A tyrosine on a helix, its ring suited to nonpolar packing and its hydroxyl to hydrogen bonding, is the landmark of the site considered here. It belongs to the target, a gamma-glutamyl AIG2-like cyclotransferase from Tissierellia.

The target sequence, which may be one domain of the protein, is: MLYFAYASNLSKEYMLSRCPEAIPIKKVILKGYRLVFNQLADIIQEENESVLGALYVISKQELIKLDRLEGYPDLYDRIIVEVEDEKGNKYDAVAYSMVEKKIEAPPSQYYDILVKGYEDWGLPLDALEKAKNYKK

The starting minibinder, of 87 residues, is: QSYAGLSPEEKKEAKETERQYEEIKKELRKLLKALKERKISIDEAKKQLKLLYIKAGPVPPEGEEEEEVKQLIKEIFKELKKQEAEQ

A model of the two together, with the target as the first chain:
């Protein structure tokens, strides 16, 4: 199955250390959502916004492991999203979004993990800074 | 394959990981106690739990240390749900 990573699991090192059978595929974009922080990274529906990330192929066993790592269902819940690649091909993927919707700045140590993940996939860091500076 | 014992660098990393787990467990126990004793609000406890979850995220959980951390987190969520139901 396809998994859309937009936060710490963008770091290939962290993703593969936890899910060693996961296969990194390509960078993708989730339209109609905005990246935000509630200390941890989250996504919320927002017209005319997008979230940068990457696709992994994962097994059912790896989905169960991700559920544990994401604190499902109490901290994060699973959603199905449609993402698209640079050629406009579309994919349905599982993603995690926070149960509690709140805006709160990330700790610097956590933010640095996301910076590393963005660098691993060649994603522009200004999109991450935009999310960090978002106020509602 | 891997032959000699751990390198000095590998031993340092192992001790740092162990110290990080001990600190996280200590913080989780303190949080659970404060929550059960009603010395911290539900909202503040949730905020502190997220901070501890962030600290635990970079350190790969393995073995008995993983089980104790997970058990403490489960107990905190259980207490949060109990107190939310009382409101």
């Amino acid at each position: 199955m396809l998994y859309f990573a937009y936060a710490s699991n963008l770091s290939k090192e962290y993703m593969l250390s936890r899910c060693p059978e996961a296969i990194p595929i390509k960078k993708v974009i989730l339209k109609g959502y905005r990246l935000v922080f509630n200390q941890l990274a989250d996504i919320i529906q927002e017209e005319n916004e997008s979230v940068l990330g990457a696709l992994y192929v994962i097994s059912k066993q790896e989905l169960i492991k991700l559920d544990r790592l994401e604190g499902y269902p109490d901290l994060y819940d699973r959603i199905i999203v449609e993402v698209e690649d640079e050629k406009g091909n579309k994919y349905d993927a599982v993603a995690y979004s926070m149960v509690e919707k709140k805006i709160e700045a990330p700790p610097s140590q956590y933010y640095d993990i996301l910076v590393k993940g963005y660098e691993d996939w060649g994603l522009p860091l200004d999109a991450l800074e935009k999310a960090k500076n978002y106020k509602k | 394959q891997s032959y000699a014992g751990l390198s000095p660098e590998e031993k340092k990393e192992a001790k740092e990981t162990e110290r990080q787990y001990e600190e996280i467990k200590k913080e989780l126990r303190k949080l659970l106690k404060a929550l059960k004793e009603r010395k911290i609000s539900i909202d503040e406890a949730k905020k502190q739990l997220k901070l501890l979850y962030i600290k635990a995220g970079p350190v790969p959980p393995e073995g008995e240390e993983e089980e104790e951390v997970k058990q403490l987190i489960k107990e905190i969520f259980k207490e949060l749900k109990k107190q939310e139901a009382e409101q």

Every structure here is computed, and every verdict on binding is inferred from those models without measurement. Each design is made from the template, the best binder so far, and compared with it. The first template is the starting binder, which cannot be placed on the target with confidence.

Carrying Val59Gln, the binder is predicted to bind much like the template, which is kept. A branched hydrocarbon in a binder loop becomes a polar amide, but neither version settles into a reliable pose from which to read contacts.

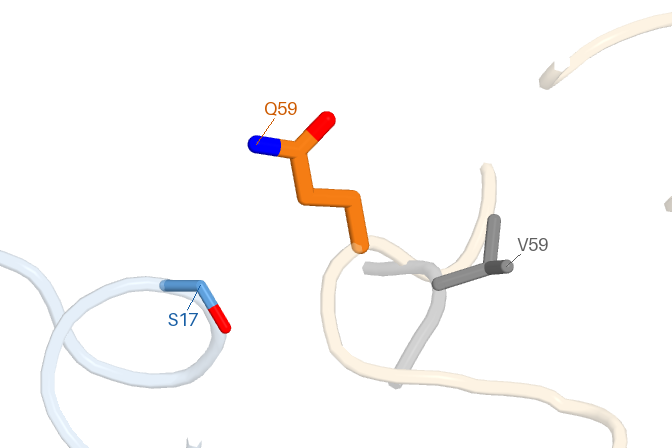
Val59Gln near target Ser17, with the old binder laid onto the new pose, the old side chain gray, the new one orange and the target residue blue. Each close-up shows one of several predicted models, with close polar atoms joined by dashes; some don't hold up in repeat predictions, and the text doesn't count them.

With Lys50Ala, predicted binding goes down. The mutation removes a long, positively charged side chain from the binder's second helix. The pose is uncertain before and after, so contacts cannot explain the loss, and the lysine stays.

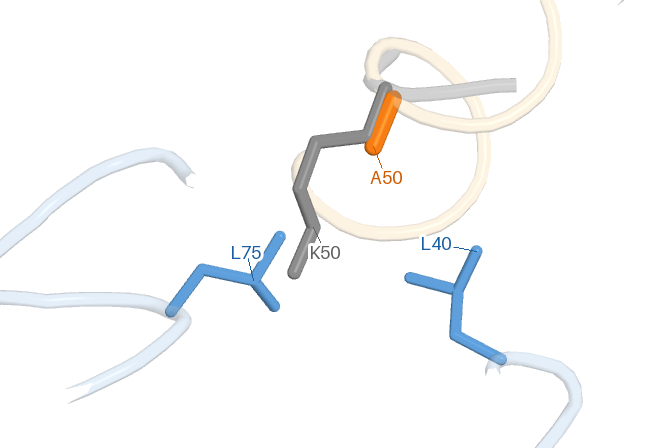
Lys50Ala near target Leu40 and Leu75, with the old binder laid onto the new pose.

After Ile54Tyr, the binder is expected to show about the same affinity as the template. The model does now place it, with the new ring on the second helix lying against target Gln109, Tyr110 and Ile113. This plausible aromatic packing brings no clear advantage, and the mutation is not retained.

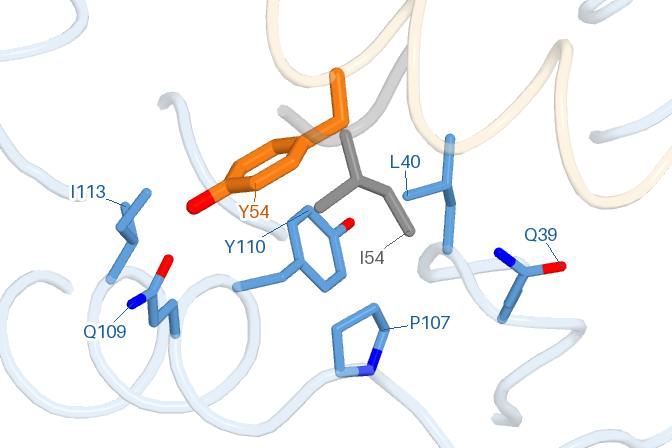
Ile54Tyr with target Gln39, Leu40, Pro107, Gln109, Tyr110 and Ile113.

Lys50Ala and Ile54Ala are evaluated together, and this design is predicted to bind more weakly than the template. A charged chain and a hydrophobic one both shrink to methyl groups, and no dependable pose emerges. Since Lys50Ala is unfavorable alone, the cost of losing the isoleucine remains unclear.

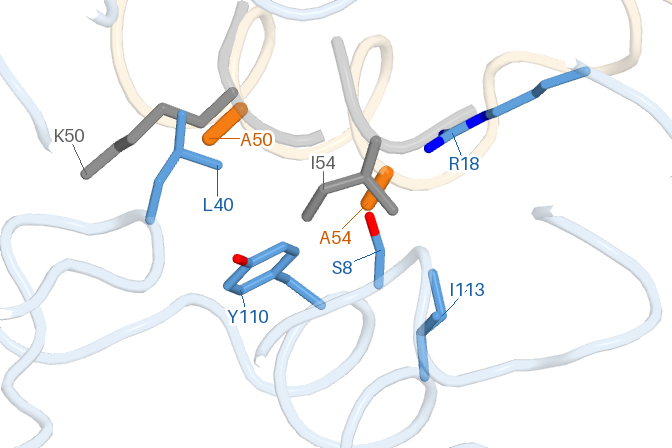
Ile54Ala and Lys50Ala near target Ser8, Arg18, Leu40, Tyr110 and Ile113, with the old binder laid onto the new pose.

The Lys70Tyr form of the binder is predicted to grip the target far more tightly. The binder now has a defined pose, in which Tyr70 on its third helix rests against target Arg68. A lysine would tend to repel that arginine, whereas an aromatic ring offers a favorable surface for its positive charge, which may explain the gain. This design becomes the template.

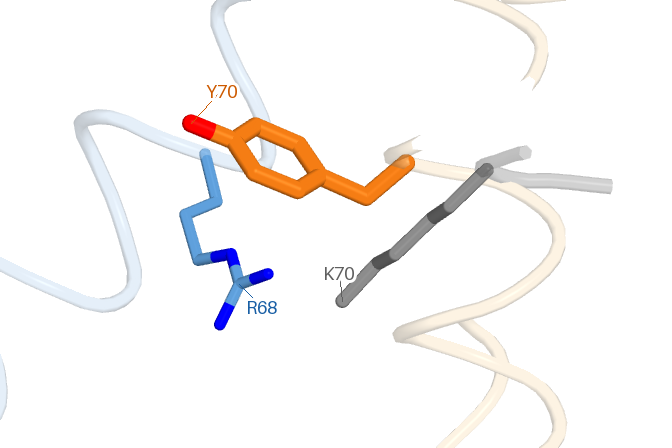
Lys70Tyr beside target Arg68.

Carrying Leu51Glu and Tyr70Phe, the binder is predicted to bind far worse than the template. Phenylalanine still lies against target Arg68. On the binder's second helix, Leu51 grazes target Gln39 and Pro107, while the glutamate brushes only Gln39. These small shifts hardly explain so large a loss. Either the new charge or the missing hydroxyl could be responsible.

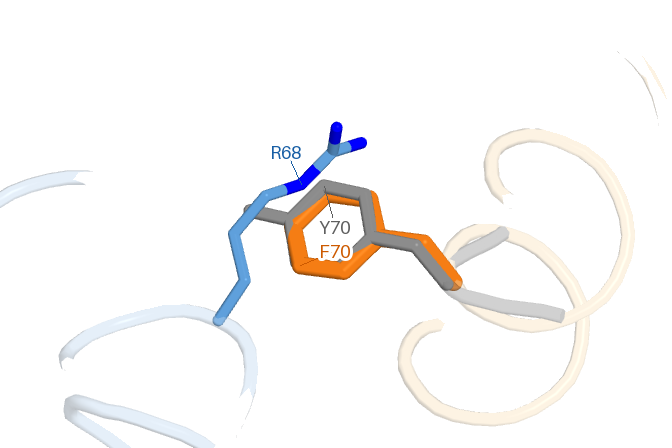
Tyr70Phe beside target Arg68.

With Lys47Arg and Pro58Met, both on the second helix, predicted binding goes up. Pro58 only skims target Tyr14 and Ser17, whereas the flexible, nonpolar methionine settles against target Gln109, Tyr110 and Ile113. Arg47 keeps the backbone hydrogen bond to target Gln39. It gives up the lysine's packing on target Gln39 and Glu104 and its salt bridge to the latter, but also escapes the like charge of target Lys102.

Elsewhere, binder Lys50 gains a salt bridge to target Glu100, binder Leu51 closes onto target Gln39, and binder Tyr53 shifts from target Gly71 to Leu40, while binder Glu66 loses its salt bridge to target Arg68. The methionine's packing is an attractive explanation, although neither mutation is tested alone. Both pass into the template.

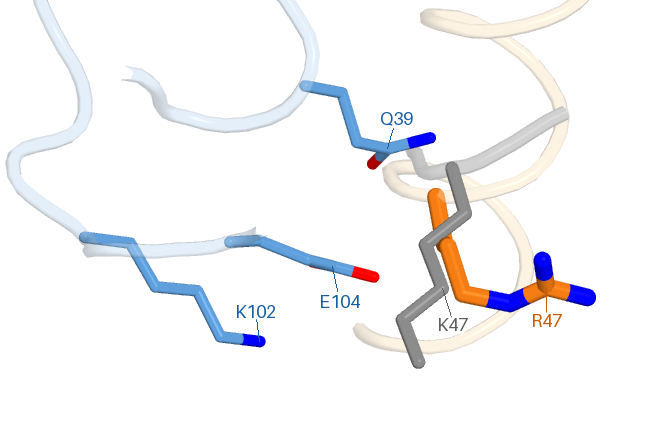
Lys47Arg with target Gln39, Lys102 and Glu104.

After Lys50Gly and Glu67Asn, the binder shows a loss in predicted affinity. Lys50 hydrogen-bonds to target Asn38 and Gln39, lies along Gln39 and Leu40, and pairs with Glu100. Glycine, which also tends to destabilize helices, keeps just a faint contact with Gln39. On the third helix, Asn67 merely brushes target Arg68, where the glutamate makes a salt bridge. Either mutation could contribute.

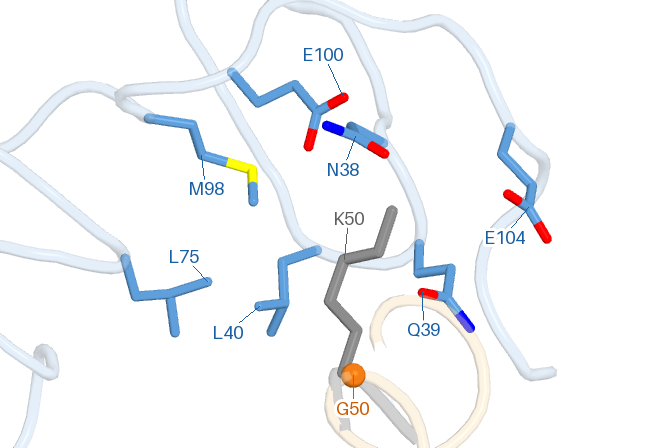
Lys50Gly with target Asn38, Gln39, Leu40, Leu75, Met98, Glu100 and Glu104.

The Ile54Phe form is modelled as gripping the target less tightly than the template. Isoleucine nestles among target Gln39, Leu40, Pro107 and Tyr110, while the ring lies instead against Gln109, Tyr110 and Ile113. Neighboring contacts rearrange, and binder Lys50 gains packing on target Leu75 but loses its salt bridge to Glu100. In this template, the ring probably fits poorly in the space that isoleucine fills. The earlier tyrosine may have cost nothing because the starting binder had no settled fit to disturb.

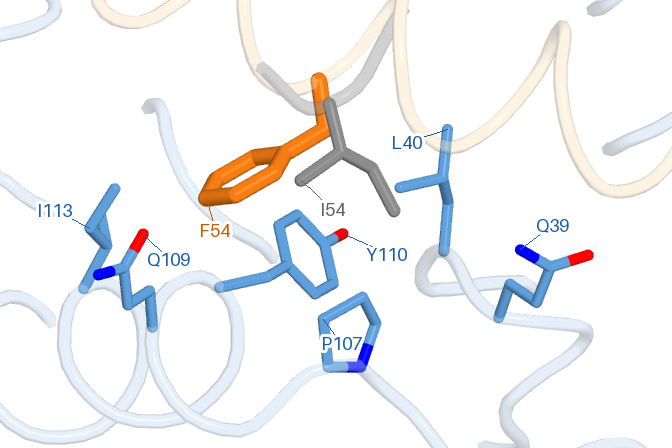
Ile54Phe among target Gln39, Leu40, Pro107, Gln109, Tyr110 and Ile113.

Glu67Asp and Gln71Met are evaluated as a pair, and this design is predicted to bind about as strongly as the template. The shorter acid preserves the salt bridge to target Arg68, and binder position 71 makes no lasting contact with either side chain. Neither mutation is carried forward.

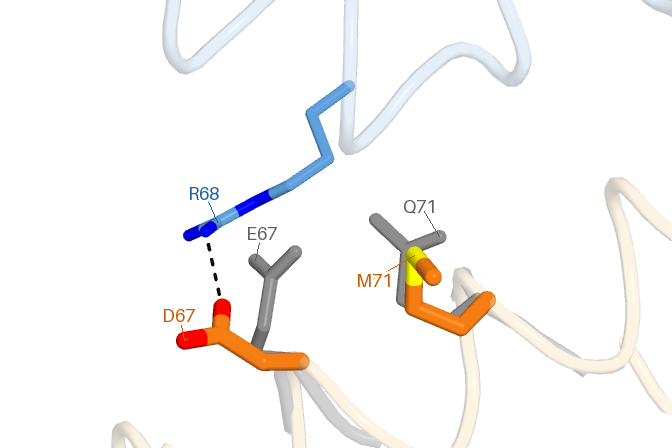
Glu67Asp and Gln71Met with target Arg68.

Carrying Ala56Glu, the binder is predicted to bind far worse than the template. The alanine, on the second helix, lightly touches target Arg18, yet the glutamate finds no steady partner. Binder Lys74 gains a salt bridge to target Asp74, but binder Arg47 and Lys50 lose their hydrogen bonds to target Gln39, and Lys50 its packing there. The larger, charged side chain may disturb how the whole helix sits.

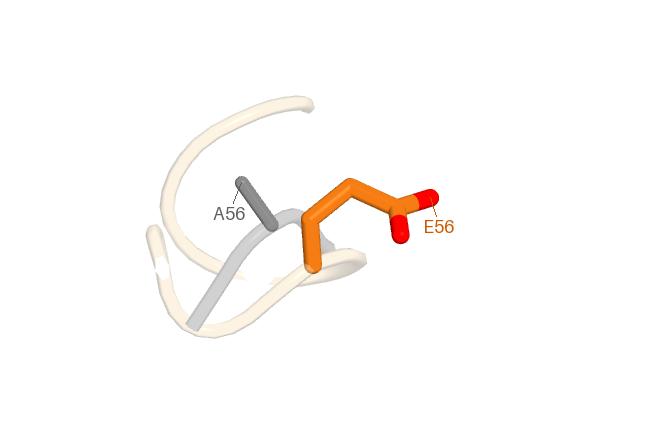
Ala56Glu, with no target residue near enough to be drawn.

With Ala56Tyr and Phe77Thr, computed binding goes down. The tyrosine reaches target Leu69, while on the third helix threonine keeps the phenylalanine's contact with target Asp74 but not with Leu75. Binder Arg47 loses its hydrogen bond to target Gln39, and binder Lys50 its salt bridge to target Glu100. Bulk at position 56 may again be at fault, but its effect cannot be separated from the loss of the ring at 77.

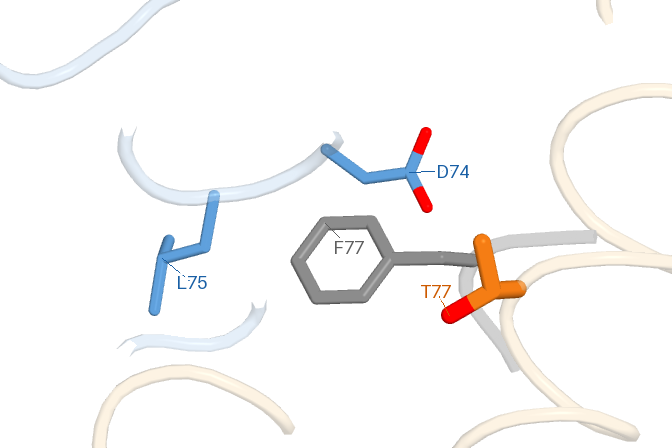
Phe77Thr beside target Asp74 and Leu75.

After Glu67Pro, the binder is expected to roughly match the template in affinity. Proline makes no steady target contact, so the salt bridge to target Arg68 disappears. That ion pair seems dispensable, which hints that losing it does not explain the earlier result with Lys50Gly and Glu67Asn. The template keeps its glutamate.

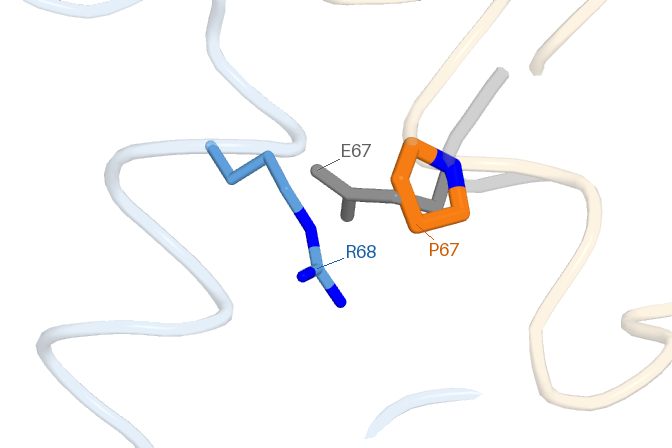
Glu67Pro with target Arg68.

Evaluated with Pro60Ala, the binder is predicted to bind about as strongly as the template, which is unchanged. Neither residue at this loop position keeps up a contact with the target, and the proline's rigidity appears to matter little.

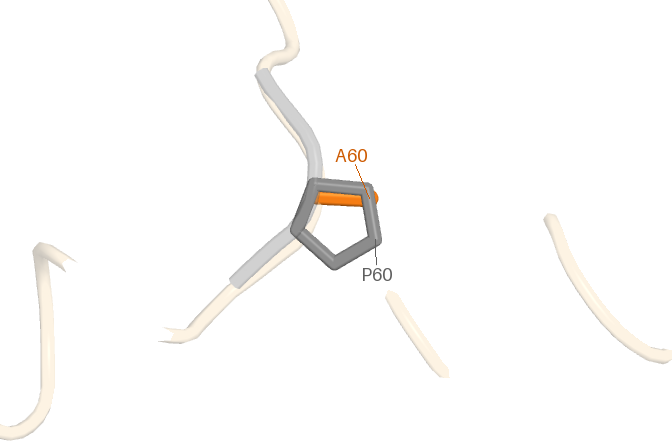
Pro60Ala, with no target residue close enough to appear.

The Ile54Met form is predicted to grip the target less tightly than the template. Methionine still lies against target Leu40, Pro107 and Tyr110, but no longer against Gln39. Binder Leu51 also loses its packing on that glutamine, and binder Lys50 gives up its packing on target Leu40 and its salt bridge to target Glu100. Nonpolar character alone seems insufficient here, and the compact, branched isoleucine may seat the helix better than a flexible chain does.

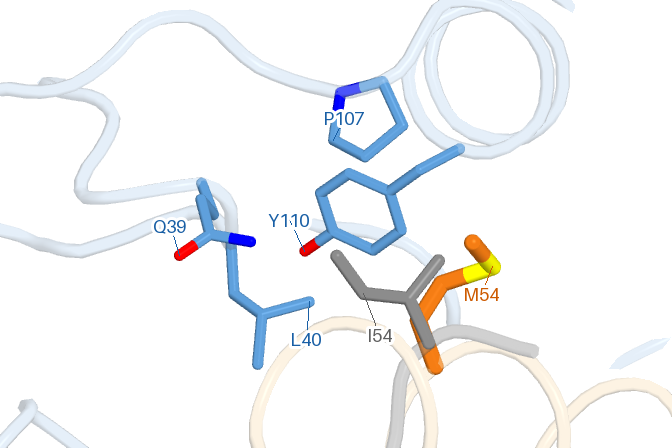
Ile54Met among target Gln39, Leu40, Pro107 and Tyr110.

Carrying Pro61Ser, the binder is expected to bind much like the template. This loop proline rests on target Ser17 and Arg18, whereas serine only skims those residues and target Lys65. Close packing here apparently contributes little, and the proline stays.

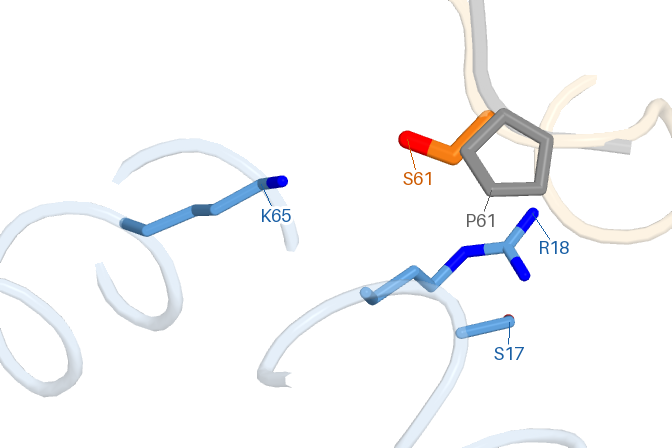
Pro61Ser with target Ser17, Arg18 and Lys65.

With Phe77His, predicted binding goes up. Phenylalanine lies against target Asp74 and Leu75, and histidine against Asp74 alone. Binder Tyr53 moves from target Leu40 back to Gly71 and loses a hydrogen bond to the backbone of target Leu69. Target Glu100 loses its salt bridge with binder Lys50 and comes near the like charge of binder Asp43. These contacts do not readily explain a gain, although a polar ring able to donate a hydrogen bond or carry a positive charge may be a better neighbor for the target's aspartate. This design becomes the template.

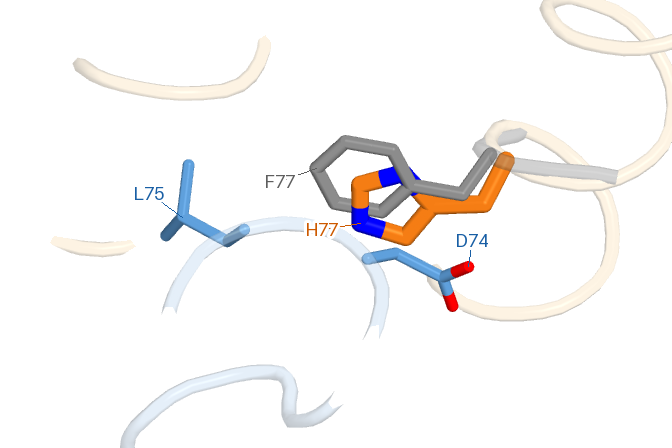
Phe77His beside target Asp74 and Leu75.

After His77Ser, the binder shows a large loss in predicted affinity. Serine still touches target Asp74, and binder Lys50 and Tyr53 recover the contacts they had before histidine arrived, but binder Arg47 loses its backbone hydrogen bond to target Gln39. Polarity alone appears insufficient at position 77. The size of the histidine ring may help set how the binder lies on the target, and the template keeps it.

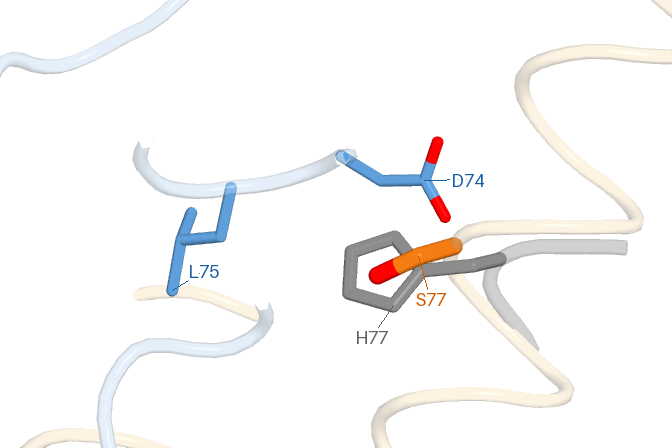
His77Ser beside target Asp74 and Leu75.

Tyr53Arg and Glu66Asp are evaluated together, and this design is predicted to bind far more weakly than the template. On the second helix, Tyr53 covers target Gly71 and Leu75. Arginine keeps the Leu75 contact and hydrogen-bonds to the backbone of target Leu69, but leaves Gly71. On the third helix, Glu66 grazes target Lys65 and Leu69, while the shorter aspartate has no lasting partner. Binder Val59 also loses its backbone hydrogen bond to target Arg18. A flat ring may suit the exposed backbone of a glycine better than a charged chain does, but the two mutations cannot be judged separately, and neither is kept.

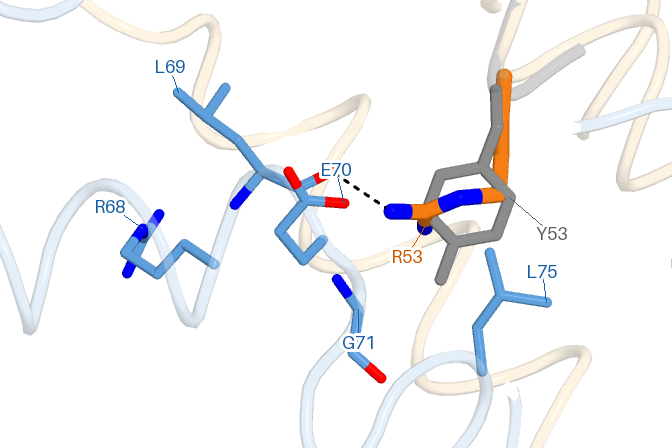
Tyr53Arg with target Arg68, Leu69, Glu70, Gly71 and Leu75.

The best design overall carries Lys47Arg, Pro58Met, Lys70Tyr and Phe77His. It is predicted to bind far better than the starting binder, through a confidently modelled interface.

Its sequence is: QSYAGLSPEEKKEAKETERQYEEIKKELRKLLKALKERKISIDEAKRQLKLLYIKAGMVPPEGEEEEEVYQLIKEIHKELKKQEAEQ

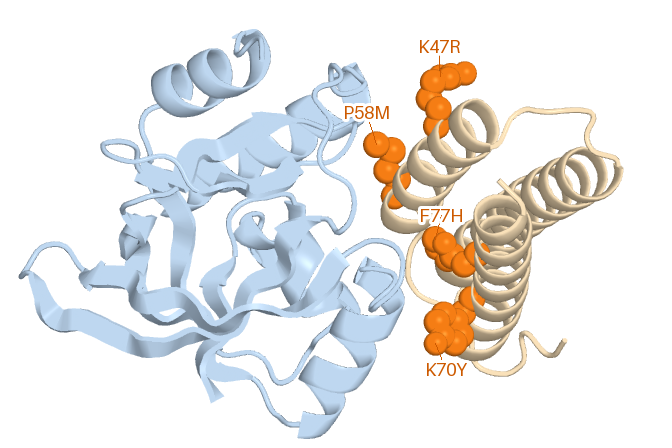
The whole final complex, with the target pale blue, the binder pale orange and the side chains that differ from the start as orange spheres.

The predictions favor a binder whose second helix carries most of the interface. Position 54 is best served by a branched nonpolar side chain, isoleucine, against target Leu40, Pro107 and Tyr110. Methionine at 58 extends that packing over target Gln109, Tyr110 and Ile113, though its benefit is seen only together with arginine at 47. Lysine at 50 supplies both a hydrocarbon stem for packing and hydrogen bonds to target Asn38 and Gln39, while tyrosine at 53 covers target Gly71 and Leu75. On the third helix, the models favor two rings beside charged target residues: tyrosine at 70 against Arg68, and histidine at 77 against Asp74.

Binder positions 60, 61, 67 and 71 appear tolerant of change. The predictions argue against trimming Lys50, replacing Ile54 with phenylalanine or methionine, putting glutamate in place of the small Ala56, or shrinking His77 to serine. They also disfavor Leu51Glu with Tyr70Phe, Ala56Tyr with Phe77Thr, and Tyr53Arg with Glu66Asp, although in each pair the share of each mutation remains unknown.